Biochemist: Which surface of this bacterial thioesterase does the 77-residue minibinder cover?

Target: MARIQLELPNQFIWSVDLDVRIYDVNFADHLAHDRVISLLHEARARFFLEHNYNELNVEGLGIIMTDIAVVYKAEAFFRDKVRVEITAGDFNPKGCDIFYRMTHADGPANGRVICEAKTGIVFMDYTTRKLGALPNGFRKIFP

Starting binder: GSLDELFEKVLKAAESGESIEVSAADAIAIIRRHRARVLGNDDLDDDVVVLVIVVFQFPDDDDTPVVRAYLADAFRR

The two are predicted to dock like this:
């Protein structure tokens, strides 16, 4: 069976460095696959905060994640520093994809890709429970 | 079988907390089908949010991809 390859943008517009903590690892000190998703969420939350947003309020709308795909390429271990790069693309009138690339941020593995990921999101007005339009300010962050 | 039948199986597995083994092409098609459903309905049913996860192990553990669908409460995650 052919391996899945995510089509990622050539350039990411934002990044953050995170640590692999003891709560992120399994019995062999490996970063657990479900914990990768949690680290991606941490990075996404920080990205929104840096733009004076949060996931419940992007210009009056909240985000709902509809899907996620993660391709694991290399391991990380307890106390590794990792870098999560973020951008968005594939915009539509009510949402987009958010793209992620996690790499080692120091040490002999520096620059090695740990995973690539994509989350589909839509924007919702939480008071009416209806999908809303892609917020203009959010859209302008990305090329 | 057909993509509609596979999608129904994925939804049923998600309700019971199970996962289904699928090809990479089918996993992508399932993601696209799900997002199209969400985008085609202005009133989301907040009771069920299906999250499709495709997992590959890195090269030394070359497993078949698994599509996992989860019922998620987006407001409590």

Structural biologist: Mainly the target's strand from I64 to K73, plus its N-terminus and a patch around M124 and L131. All structures and binding outcomes here are computational estimates, not measurements.

Biochemist: Trial 1 swaps binder residues I28E, V48Y, V49A and R76Q. Is this predicted to be the better binder?

Structural biologist: Yes, and all four carry forward. Unlike valine, loop residue Y48 reaches target I64 and hydrogen-bonds to the target's M65 backbone. The other three make little contact, but no swap is isolated.

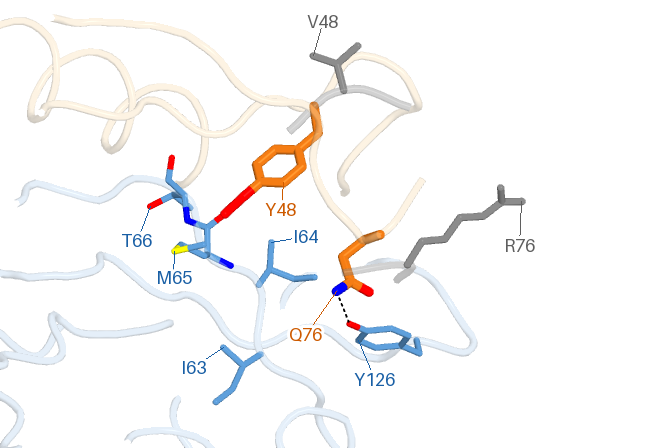
V48Y and R76Q near target I64, M65 and Y126, with old side chains gray, new ones orange and target residues blue. The close-ups each come from a single predicted structure, whose polar contacts are dashed; only those that persist from model to model count as bonds in the text.

Biochemist: Is binding diminished in trial 2, with R35T and P65M?

Structural biologist: Yes, sharply; the prediction finds no reliable pose. R35, on the second helix, forms salt bridges with target D67 and D97, which threonine cannot. P65 only grazes the target, so arginine's loss is the likelier cause.

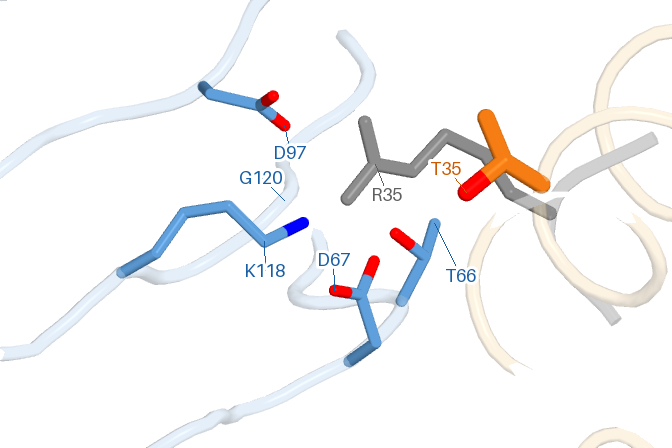
R35T near target D67 and D97.

Biochemist: Does trial 3, with L39T, I53R, D63L and Q76Y, bind less well than the best design so far?

Structural biologist: Far less well, as modelled, with no trustworthy placement. L39 rests against target V122, and I53, on the first strand, against target A69. Polar replacements may suit neither spot.

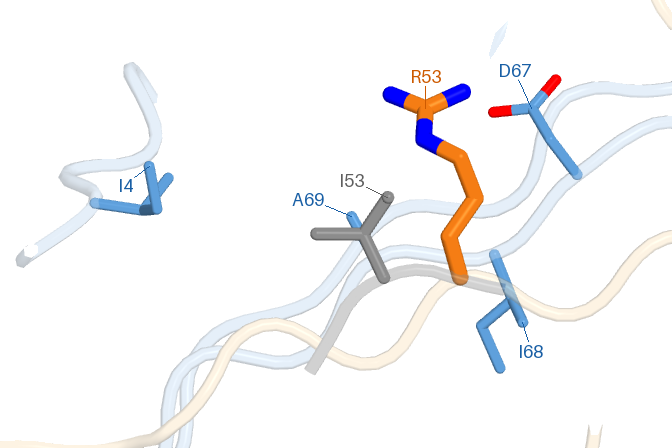
I53R near target I68 and A69.

Biochemist: Do I53A and Q57Y damage the interface in trial 4?

Structural biologist: Yes, predicted binding suffers, and the pose is uncertain. Both original residues pair with the target's strand through their backbones. Alanine favors strands less than isoleucine, but either swap could be responsible.

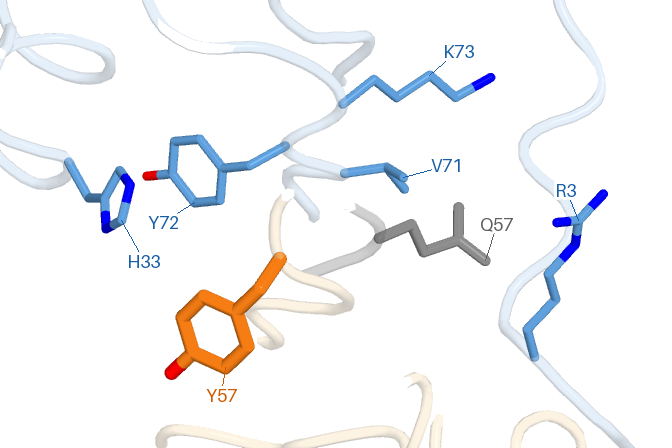
Q57Y, overlaid on the earlier pose, near target R3 and Y72.

Biochemist: Would you keep or drop trial 5, H34D with Q76R?

Structural biologist: Drop it; computed binding falls steeply, without a dependable pose. H34 hydrogen-bonds to the target's T66 backbone, and aspartate may lose that while adding negative charge near target D67. Q76R merely restores the starting residue.

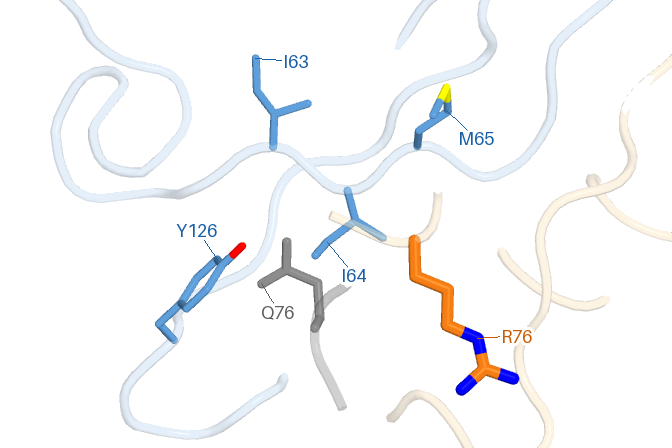
Q76R, overlaid on the earlier pose, near target M65 and Y126.

Biochemist: Is trial 6, with A24I, L44F, Y48V and D63E, predicted to bind better?

Structural biologist: No, worse. Valine gives up tyrosine's hydrogen bond and only brushes target I64. F44 retains leucine's neighbors, I24 still meets target I4, and E63 is out of contact. Losing Y48 plausibly contributes.

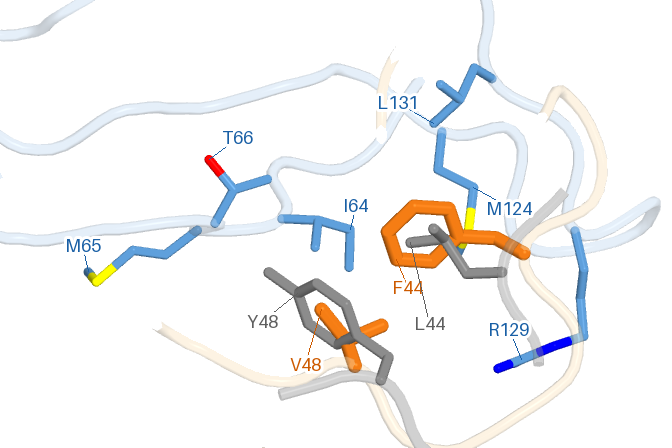
L44F and Y48V near target I64, M65 and L131.

Biochemist: Does S16T diminish binding in trial 7?

Structural biologist: No, predicted binding is enhanced, so T16 stays. Neither residue at this first-helix position holds contact with the target, leaving the gain unexplained.

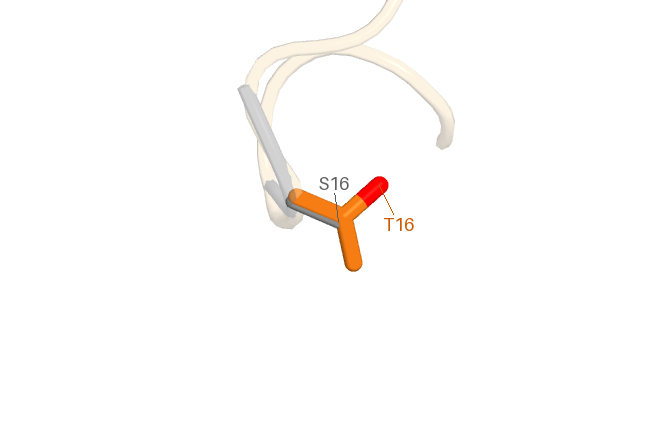
S16T, with no target residue close enough to draw.

Biochemist: Does trial 8, L44I with F75M, bind less well?

Structural biologist: No, it is expected to bind better, and both carry forward. Loop residue I44 loses leucine's contact with target I64 but keeps target M124 and L131, adding a hydrogen bond from its backbone to target R129. Position 75 stays out of contact. Credit can't be divided.

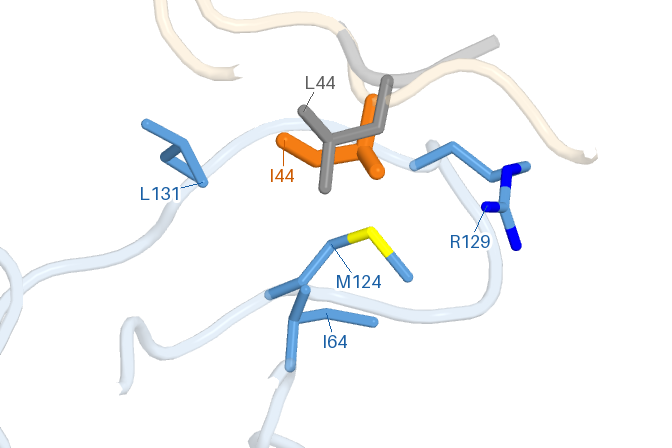
L44I near target M124, R129 and L131.

Biochemist: Does I44F hurt the interface in trial 9?

Structural biologist: Yes, modelled binding suffers. The ring reaches target I64 but loses target L131 and the hydrogen bonds to target R129. Its bulk may push the loop out of place.

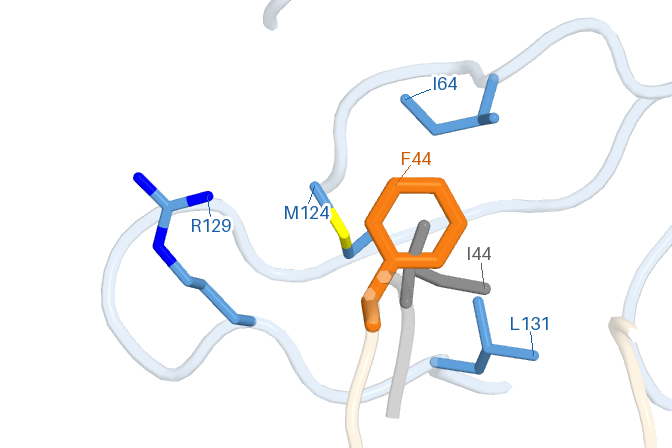
I44F near target I64, R129 and L131.

Biochemist: Keep or drop trial 10, R35N with Q57Y?

Structural biologist: Drop it; predicted binding is much poorer, with no credible pose. Asparagine cannot form R35's salt bridges, and tyrosine may disrupt Q57's hydrogen bond to the target's I4 backbone. Both positions figure in earlier setbacks, never alone.

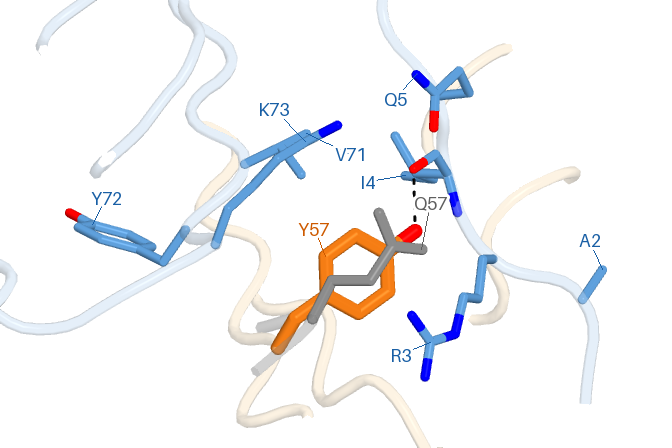
Q57Y near target I4 and Y72.

Biochemist: Is trial 11, V50R with F56E, predicted to be the better binder?

Structural biologist: Yes, by far, and both stay. On the first strand, F56 lies against target H33 and Y72; glutamate keeps the tyrosine contact and hydrogen-bonds to it. R50 gives up valine's contact with target D67. The pose also shifts, and binder E28 bonds to the target's Q5 backbone, so the gain may reflect that reseating.

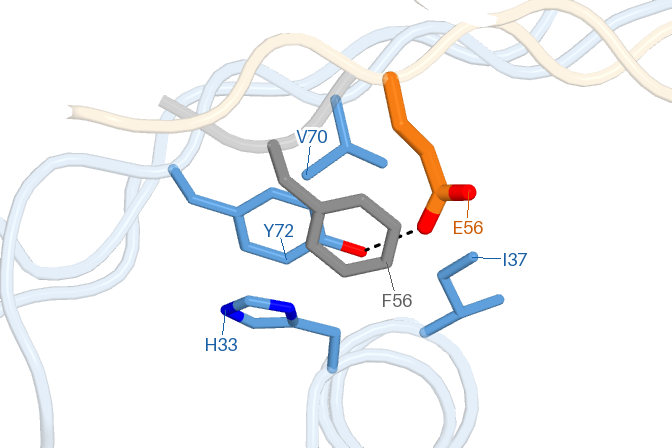
F56E near target H33 and Y72, with the old binder overlaid on the new pose.

Biochemist: Is binding diminished in trial 12, with S23L, L51F, V54Y and F58I?

Structural biologist: Yes, greatly, in the prediction. Y54 adds target I37 to valine's contact with target I68, I58 keeps phenylalanine's partners, and L23 and F51 contribute little. Binder L39, D42 and I44 lose contacts, so added bulk along the strand may unseat that region.

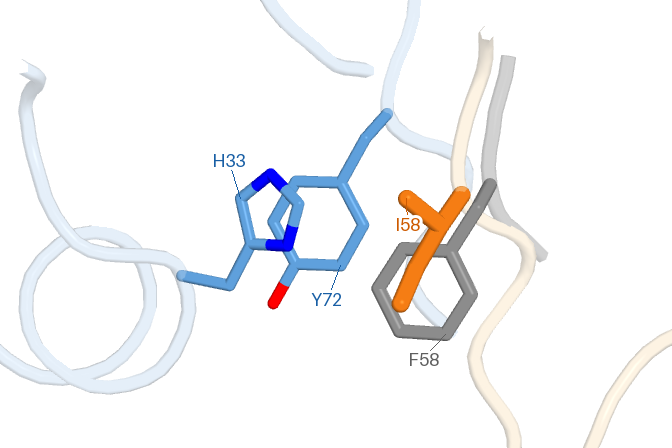
F58I near target H33 and Y72.

Biochemist: Does trial 13, D42G with A72L, bind less well than the best design so far?

Structural biologist: Yes, as computed. Loop residue D42 forms a salt bridge with target K94 and hydrogen bonds with the target's L131 backbone. Glycine loses these, probably the main cost, while L72 merely skims target I68.

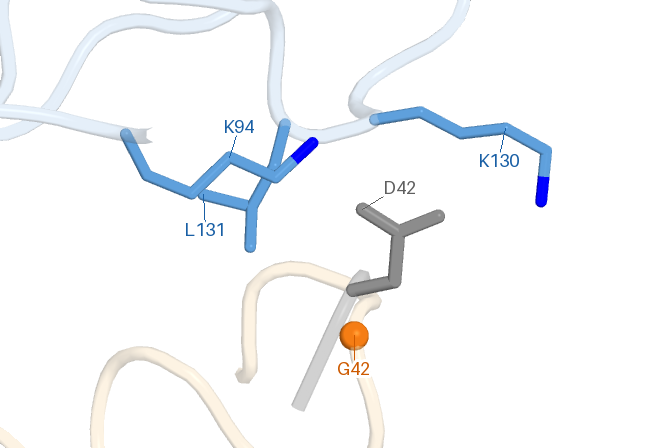
D42G near target K94, K130 and L131.

Biochemist: Do I31K, R35H, E56D and R77M damage the interface in trial 14?

Structural biologist: Yes, predicted binding suffers badly. K31 gains a salt bridge with target D67 but sits near target K118, a like charge. H35 loses arginine's salt bridges, and the shorter D56 loses the bond to target Y72. M77's new packing against target I37, M65 and I68 apparently cannot compensate.

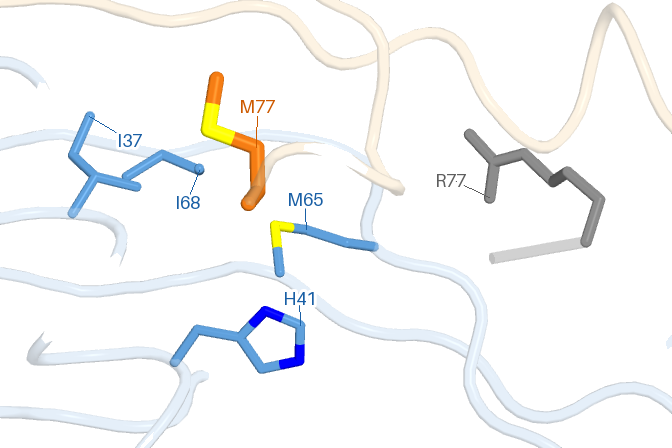
R77M near target I37, M65 and I68, with the old binder overlaid on the new pose.

Biochemist: Would you keep trial 15, V52F with D61W?

Structural biologist: No, expected binding declines. F52 adds target T66 and D67 to valine's partners, target M65 and I68, while position 61 stays clear. Binder V55 loses target I4, so the ring may nudge the strand.

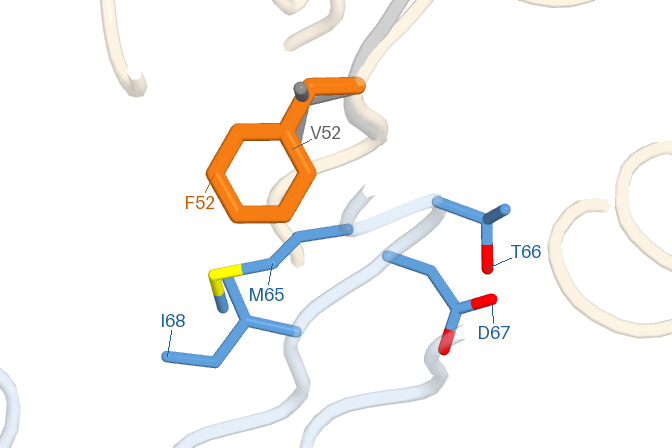
V52F near target M65 and I68.

Biochemist: Is trial 16, I53V with Y70W, predicted to bind better?

Structural biologist: No, worse. V53 preserves the backbone pairing, and W70, on the second strand, presses closer to target I68 than tyrosine. Binder E28 and V55 lose their hold on the target's N-terminus, though the responsible swap is unclear.

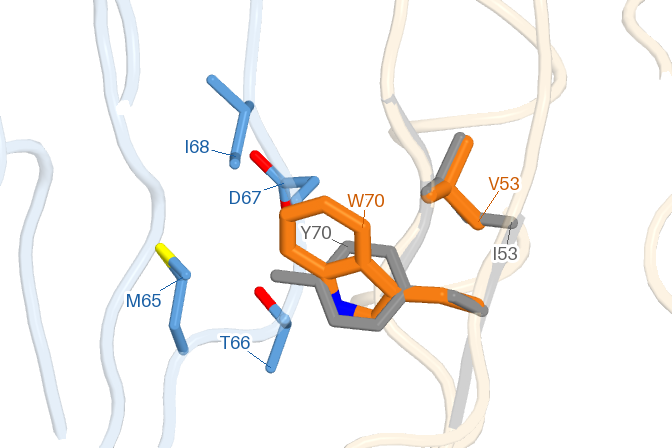
I53V and Y70W near target T66 and I68.

Biochemist: Which design is best overall?

Structural biologist: Trial 11's, with a confidently modelled interface and far better predicted binding than the start. It carries S16T, I28E, L44I, V48Y, V49A, V50R, F56E, F75M and R76Q.

Final binder: GSLDELFEKVLKAAETGESIEVSAADAEAIIRRHRARVLGNDDIDDDYARLVIVVEQFPDDDDTPVVRAYLADAMQR

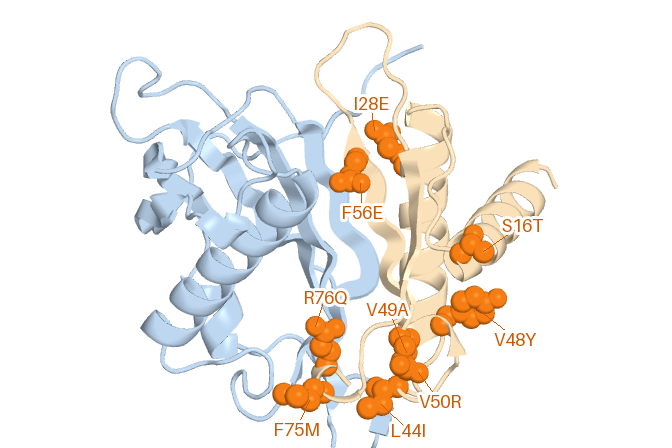
The final complex, target pale blue and binder pale orange, with side chains that differ from the start as orange spheres.

Biochemist: What does this target want from a binder?

Structural biologist: The predictions favor a strand whose I53, V55 and Q57 backbones pair with target T66 through Y72, with compact valines at binder positions 52 and 54 and E56 bonding to target Y72. They favor complementary charges, with binder R35 facing target D67 and D97, and binder D42 facing target K94. Binder H34 lies against target T66, while hydrophobic L39 and I44 cover target V122, M124 and L131.

They argue against phenylalanine at binder position 44 and, less certainly because those swaps come in groups, against shortening R35, removing D42's charge or adding aromatic bulk along the pairing strand. Extra contact alone does not ensure better predicted binding.